# A minibinder for a GntR family regulator, mutation by mutation

Let's begin with the surface we are covering. It belongs to a GntR family transcriptional regulator from Gulosibacter, and it combines helices with neighboring strands and loops, where small side chains lie among arginines.

Here is the target: MTIAFEGIDESSPAPPYEQLRMQVVAAIADGRLAPGDRLPSVRALASEIGLAANTVARAYRELEVDGHVVTAGRNGTHIAERELTAADEARALELTVAFLRDMQALGIGPESIEHRVAAALRPLA

And here is the starting binder, 92 residues long: RRYEITEEEIEAARRAAEEAIARSNETRPEDRRWVLEQILTPWWDEDTLIVPFLLVRRDDPNDYKIITGFVFLDDGGTAEVSMDEEDGSAAQ

The two are predicted to dock like this:
């Protein structure tokens, strides 16, 4: 359980599903929920926080419609991953080209570049 | 992209929804009854299939609500429907 639900404010005009939705959005904005994080199942969360299952299901549907979460079937619901913008794709290409040019300037050819990248990646494997 | 959802699972949720709607309508005047308008896009939430249903009021199609069907794979495909947008379904 990672949502840190703050409860329903009965004096608020927002219905319970909207209050839950807003708390999830706030947790994402505050970094308490990161892209790829798995949310509890609808049934599990409803039981844990004392809300009706329909209320939690409604909140999850609204979160998905707004692009905050993605349903992954039997793997549950996850915080949406950031898609790269066209600008981000262009920047990634620029960085890659610059890296290759710098390696060539040092006299390092394609096979050696591949070995060096593979070696640098091994600690991540 | 959707994981596979079987027709039998949808039908189980539909039957549970129709029963819940009929029960809710027993206490309502005919012109105030809910009518099942549409099944909305279902999704898997781990071992539970979530099936939303759009209901409209017979006398006013702009008066609508969404109820939720749950099909529980870990309980042999049992289907339940929550109508918590009614007074009796919400926490006090």
């Amino acid at each position: 359980m990672t949502i840190a639900f703050e409860g329903i404010d009965e004096s608020s005009p927002a219905p319970p599903y909207e209050q839950l939705r807003m708390q999830v959005v706030a947790a994402i904005a505050d970094g308490r929920l990161a892209p790829g994080d798995r949310l509890p199942s609808v049934r599990a969360l409803a039981s844990e926080i004392g809300l009706a299952a329909n209320t939690v299901a409604r909140a999850y549907r609204e979160l998905e419609v707004d692009g905050h979460v993605v349903t992954a079937g039997r793997n549950g619901t996850h915080i949406a991953e950031r898609e790269l913008t066209a600008a981000d794709e262009a920047r990634a290409l620029e960085l890659t080209v610059a890296f290759l040019r710098d390696m060539q300037a040092l006299g390092i050819g394609p096979e050696s570049i591949e070995h060096r990248v593979a070696a640098a990646l091994r600690p991540l494997a | 992209r959707r994981y596979e959802i079987t027709e039998e699972e949808i039908e189980a949720a539909r039957r549970a929804a129709e029963e819940a709607i009929a029960r809710s309508n027993e206490t309502r005047p005919e012109d105030r009854r809910w009518v099942l308008e549409q099944i909305l896009t279902p999704w898997w939430d781990e071992d539970t299939l979530i099936v939303p249903f759009l209901l409209v009021r017979r006398d006013d199609p702009n008066d609508y609500k969404i109820i939720t069907g749950f099909v529980f794979l870990d309980d042999g495909g049992t289907a339940e429907v929550s109508m918590d947008e009614e007074d009796g379904s919400a926490a006090q």

The binder lays its strands across the target's Val42, Ala53, Asn54, Ala57, Arg61 and Gly73, while its acidic side chains pair with the target's Arg38 and Arg43. All the structures and binding effects we discuss are computed predictions, with no experimental measurement behind them.

Every mutation is in the binder, and we compare each variant with the parent sequence, meaning the best design up to that point.

## 1. Arg23Glu + Thr48Val

Arg23 sits in the binder's first helix and Thr48 in its third strand, neither in steady contact with the target. The variant is a poorer predicted binder. It has no reliable docked position, so we cannot tell whether the charge reversal or the missing hydroxyl is responsible. The starting design stays.

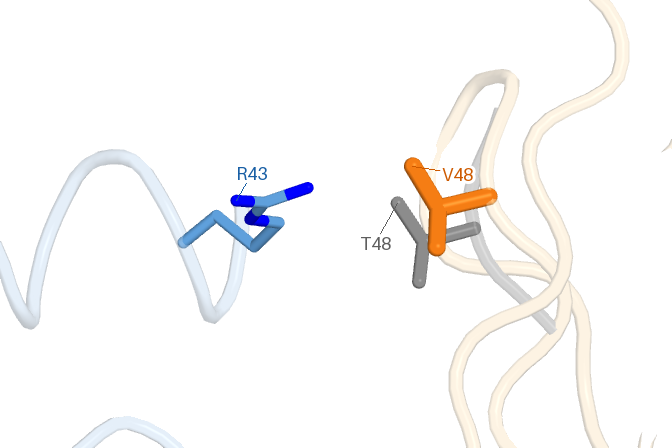
Thr48Val near target Arg43, with the old side chain in gray, the new one in orange and target residues in blue. Dashes in these pictures mark polar contacts in a single prediction; the discussion ignores those that don't recur across predictions.

## 2. Arg33His + Ile66Val

Arg33 is a loop residue with no lasting target contact, while Ile66, in the fourth strand, rests against target Arg61. This pair outperforms the parent sequence in silico, and we keep both mutations.

Neither new side chain holds a contact, but the binder shifts. Its Ile50 now meets target Val42, and its Phe70 trades target Ala53 for Asn54 and Arg58, while Thr68 gives up a hydrogen bond to target Asn54. The new seating may explain the gain, though we cannot credit either mutation alone.

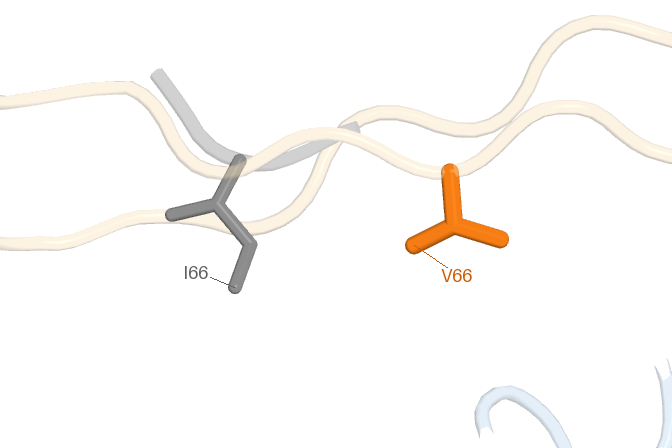
Ile66Val, with the old binder superimposed on the new pose and no target residue near enough to draw.

## 3. Thr68Ile + Met83Trp

Thr68, in the fourth strand, now only grazes target Arg58, and Met83, in the fifth, has no steady partner. Together the mutations are predicted to be severely damaging. No convincing complex emerges. Both add hydrophobic bulk, but this variant cannot separate their effects, and we drop it.

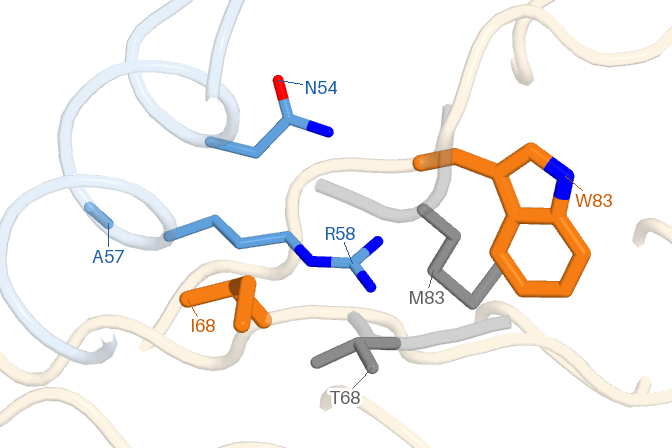
Thr68Ile + Met83Trp overlaid on the earlier design's pose, beside target Asn54, Ala57 and Arg58.

## 4. Thr68Ile

Now we take Thr68Ile alone, replacing the small polar residue that brushes target Arg58. The variant scores far below the parent sequence in silico, again without a dependable pose. So this mutation is enough to upset this parent, although such a faint original contact does not tell us why. Threonine stays.

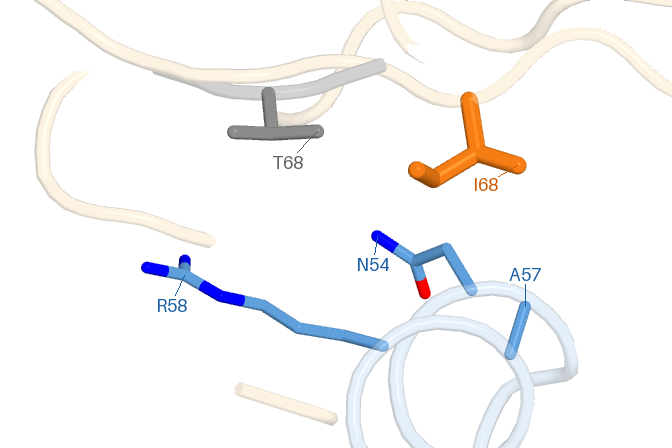
Thr68Ile placed on the earlier design's pose, with target Asn54, Ala57 and Arg58.

## 5. Asp75Glu + Gly88Ala

Both positions are in loops: Asp75 forms a salt bridge with target Arg74, and Gly88 lightly touches target Pro16. The pair is predicted to be harmless, with no real gain, so the parent sequence stands.

Glu75 preserves the bridge, which suggests that either length of acid will serve. Ala88 has no steady contact, and binder Tyr3 stops packing against target Arg74.

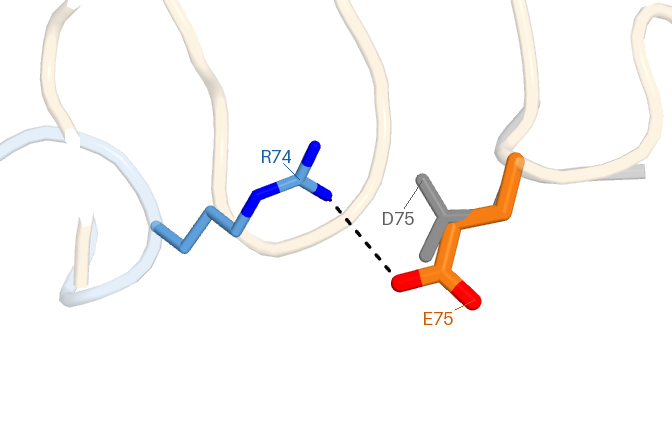
Asp75Glu beside target Arg74.

## 6. Thr68Ile + Ser89Glu

We revisit Thr68, at the edge of target Arg58, along with Ser89, a loop residue without a regular partner. This is a much poorer predicted binder, and we discard it. Once more the docking is uncertain. Thr68Ile does that unaided, so we learn little about Glu89.

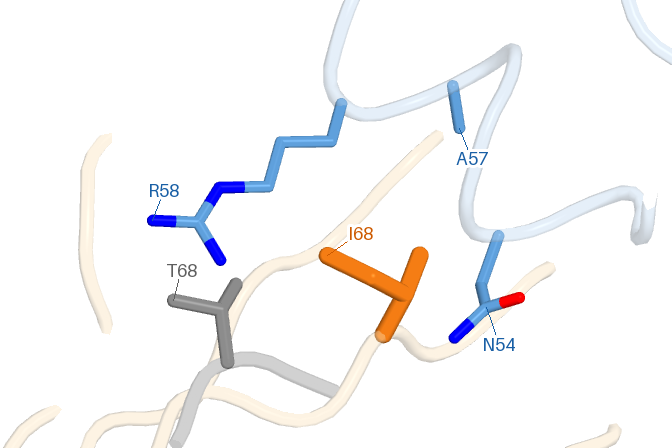
Thr68Ile in the variant superimposed on the earlier design's pose, near target Asn54, Ala57 and Arg58.

## 7. Arg2Pro + Met83Trp

Arg2, in the opening loop, skims target Gly73, and Met83 makes no steady contact. The combination underperforms in silico and is set aside.

Pro2 loses its touch, Trp83 only just reaches target Asn54, and the pose moves. Binder Thr68 regains hydrogen bonding to target Asn54, but Ile50 leaves target Val42, and Phe70 leaves target Asn54 and Ala57. The lost packing may outweigh the polar gain, whichever mutation causes it.

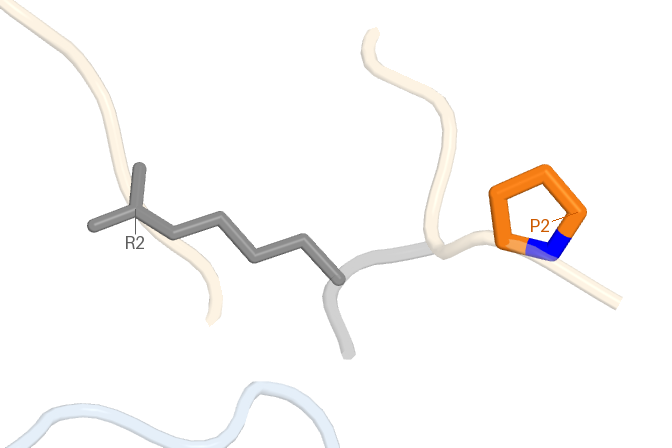
Arg2Pro, with the old binder laid over the new pose and no target residue within drawing range.

## 8. Arg1Gln + Leu40Glu

Arg1, at the binder's tip, has no stable contact, and the loop residue Leu40 lies just within reach of target Arg61. These mutations are predicted to be helpful, and both enter the parent sequence.

The contacts hardly change: Gln1 stays free, and Glu40 only brushes target Arg61. Each mutation makes the binder more negative, which plausibly suits an arginine-rich surface, but their shares are unresolved.

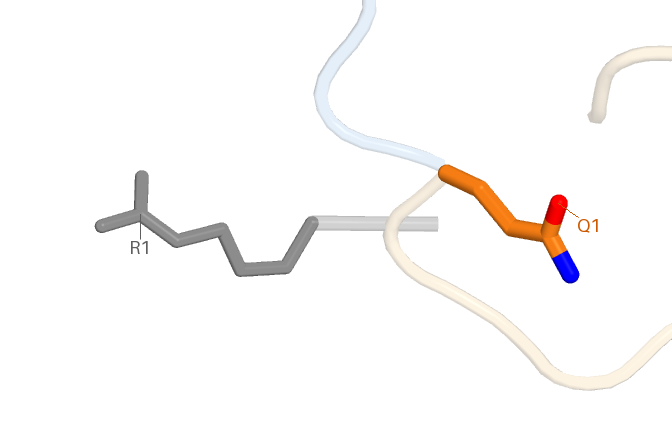
Arg1Gln after aligning the old binder to the new pose, with no target residue close enough to show.

## 9. Glu18Leu + Glu85Asp

Glu18 is in the first helix and Glu85 in a loop, and neither engages the target steadily. The variant scores about level with the parent sequence in silico. The replacements also stay clear of the target, probably the reason so little happens, and we keep neither.

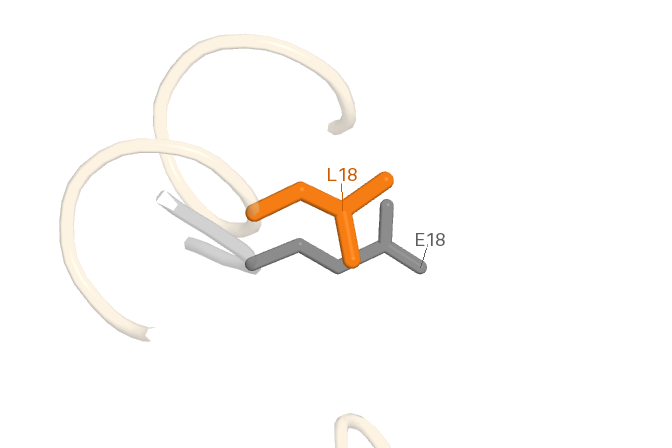
Glu18Leu, with no target residue near enough to appear.

## 10. Ile21Ala

Ile21, also in the first helix, has no persistent target contact. Trimming it gives a better predicted binder, our new parent sequence.

Ala21 makes no contact either. Elsewhere, binder Ser82 gains a hydrogen bond to the backbone of target Asn54, while Trp44 stops packing on target Arg74 and Phe72 on target Ala57. Alanine favors helices and might let the fold settle differently, but the effect appears indirect and the contacts leave it largely unexplained.

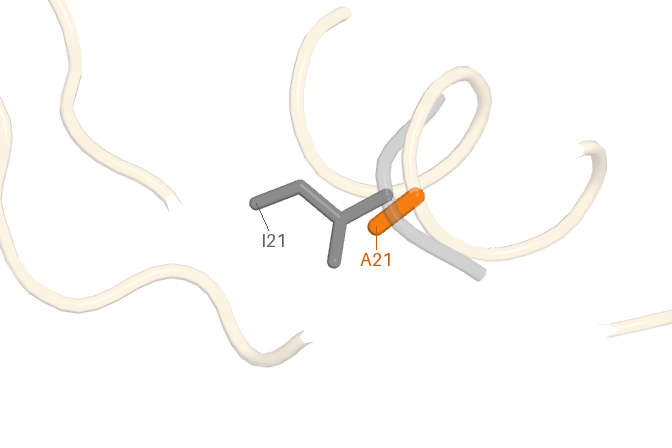
Ile21Ala, with no target residue in drawing distance.

## 11. Arg32Leu + Ala79Pro

Neither Arg32, in a loop, nor Ala79, in the fifth strand, holds on to the target. The pair is predicted to be very harmful, and we leave it behind.

The new residues make no steady contacts, yet binder Pro52 loses its packing on target Arg61, and binder Arg2 approaches the like-charged target Arg74. Proline lacks the backbone NH used in strand pairing, so it may distort the sheet, though Arg32Leu could contribute too.

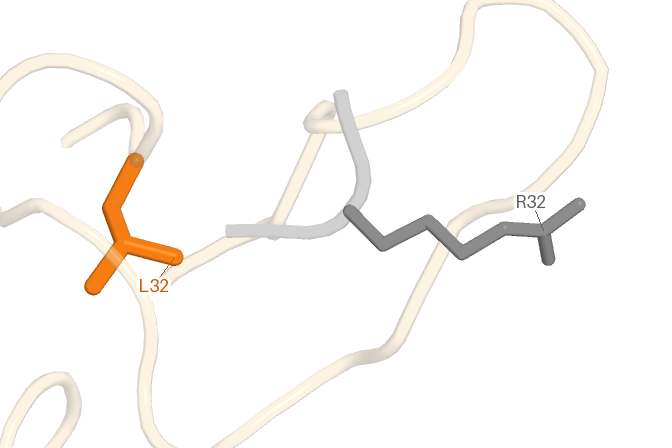
Arg32Leu, with the old binder fitted onto the new pose and no target residue nearby to draw.

## 12. Ile50Val + Glu80Asp

Ile50, in the third strand, packs against target Val42, and Glu80, in the fifth, makes a salt bridge with target Arg43. Shortening both is predicted to be tolerated, without benefit, so the parent sequence remains.

Val50 now just grazes target Ala57, and Asp80 target Arg43. Binder Glu46 also loses its backbone hydrogen bond to target Gly73. New contacts may compensate: binder Thr48 hydrogen-bonds to target Arg43, and Trp44 leans on target Arg74.

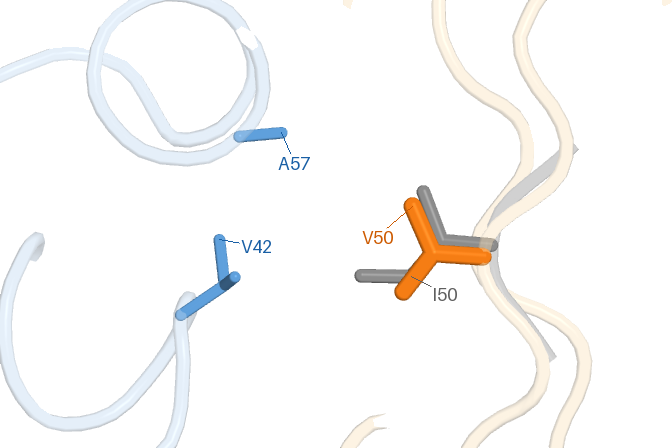
Ile50Val with target Val42 and Ala57.

## 13. Pro52Val

Pro52, in the third strand, lies against target Arg61. With valine here, the binder underperforms badly in silico, so proline stays.

Val52 scarcely reaches that arginine. Binder Trp43 comes off target Ala57, and Phe72 off target Val42 and Arg43, although Ile50 and Phe72 pick up target Ala57 and Trp44 picks up target Arg74. The proline ring probably both supplies a contact and shapes the sheet that presents the aromatic residues.

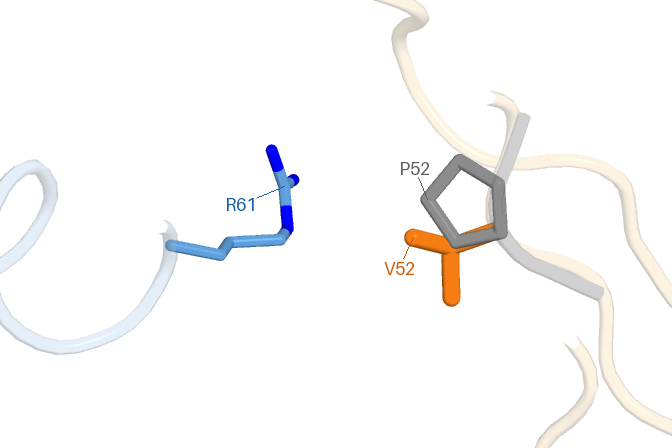
Pro52Val next to target Arg61.

## 14. Glu18Arg + Ser89Glu

We return to helical Glu18 and the loop residue Ser89, both without steady partners. The variant is neither a better nor a poorer predicted binder, and we do not adopt it. Neither replacement engages the target, so these positions seem able to accept different charges.

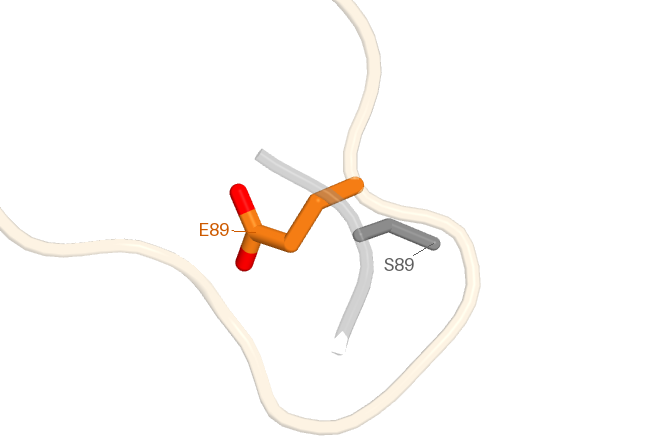
Ser89Glu, with no target residue close enough to include.

## 15. Thr68Ile

In the present parent sequence, Thr68 lightly touches target Asn54 and Arg58. This time isoleucine is predicted to be harmless, though no improvement, and we retain threonine.

Ile68 grazes only target Arg58. Binder Trp44 gains packing on target Arg74, and Glu46 loses its backbone bond to target Gly73. Since the earlier attempts, the parent has acquired Arg1Gln + Leu40Glu and Ile21Ala, which may make the pose more robust. A mutation's effect can depend on its background.

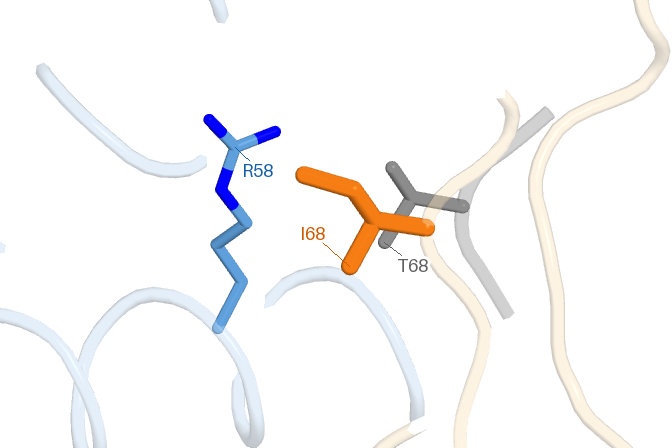
Thr68Ile alongside target Arg58.

## 16. Trp43Arg + Ala91Leu

Trp43, in the second strand, packs on target Ala57, Arg61 and Thr71. Ala91, in the tail, hydrogen-bonds through its backbone to target Thr55. The pair is predicted to be highly damaging and is not kept.

The binder's new Arg43 forms a salt bridge with target Glu64 in place of the tryptophan's packing, and Leu91 loses the tail contact. An ion pair is probably a poor exchange for a broad aromatic face, but either mutation could be costly.

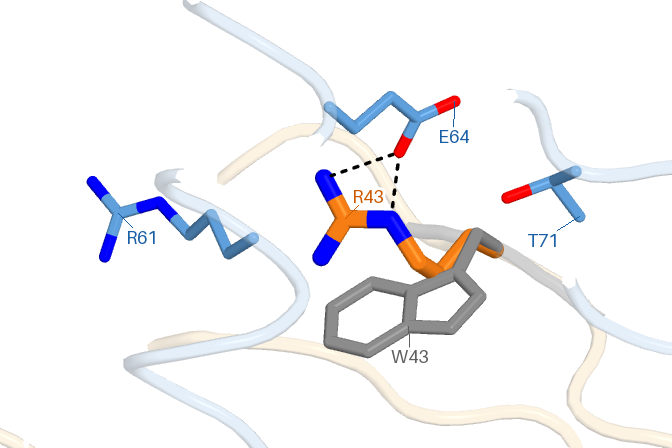
Trp43Arg, with the old binder overlaid on the new pose, near target Arg61, Glu64 and Thr71.

## 17. Asp84Leu

Asp84, in a loop, hydrogen-bonds to target Asn54. The leucine variant scores far below the parent sequence in silico, so aspartate stays.

Leu84 packs on target Asn54 and Arg58, but its side chain cannot hydrogen-bond. Binder Ser82 also loses its bond to the backbone of target Asn54, although Met83 gains a bond to that residue, and Phe72 moves off target Val42 onto Ala57. Hydrophobic packing seems unable to replace the polar network here.

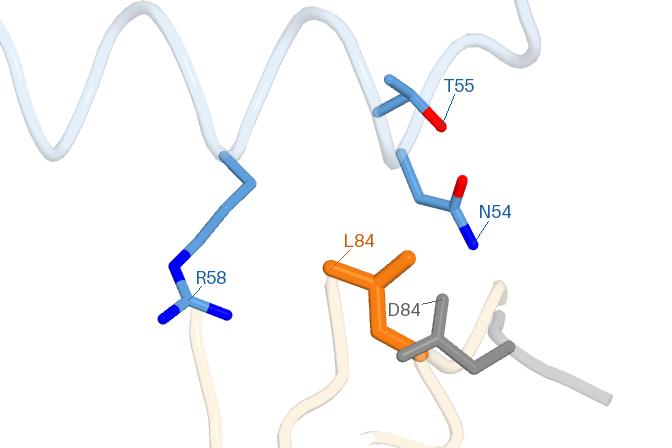
Asp84Leu among target Asn54, Thr55 and Arg58.

## What this target wants

Our best design comes from variant 10 and carries Arg1Gln + Ile21Ala + Arg33His + Leu40Glu + Ile66Val. It is a far better predicted binder than the start, with a confidently modelled interface.

Its sequence is: QRYEITEEEIEAARRAAEEAAARSNETRPEDRHWVLEQIETPWWDEDTLIVPFLLVRRDDPNDYKVITGFVFLDDGGTAEVSMDEEDGSAAQ

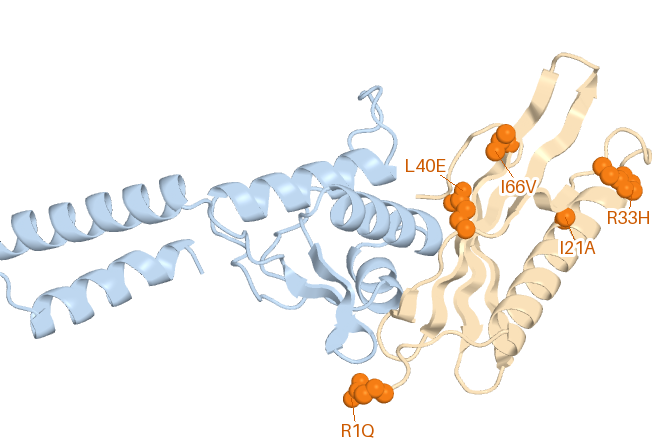
The whole final complex, with the target pale blue, the binder pale orange and side chains that differ from the start as orange spheres.

The predictions favor an aromatic and hydrophobic center. Binder Trp43 covers target Ala57, Arg61 and Thr71, with Pro52 also against that arginine. Phe70 lies on target Asn54, Ala57 and Arg58, Phe72 on target Val42, Arg43 and Ala53, and Tyr3 and Trp44 on target Gly73. Among these, only Pro52 is tested alone.

Around that center, the models favor acids facing the target's arginines: binder Glu46 with Arg38, Asp47 with Arg74, and Asp74 and Glu80 with Arg43. Glu40, only a light contact when introduced, forms a salt bridge with target Arg61 in the final model. Small polar side chains suit the remaining sites, with binder Ser82 and Asp84 hydrogen-bonding to target Asn54, and Asp45 to the backbone of target Val42.

The predictions argue against replacing Pro52 with valine or Asp84 with leucine and, less directly, against giving up Trp43 or putting proline at position 79. Isoleucine at 68 is at best neutral. They favor keeping the aromatic center, its acidic rim and the hydrogen bonds to target Asn54, while leaving room for gains away from the interface, such as alanine at binder position 21.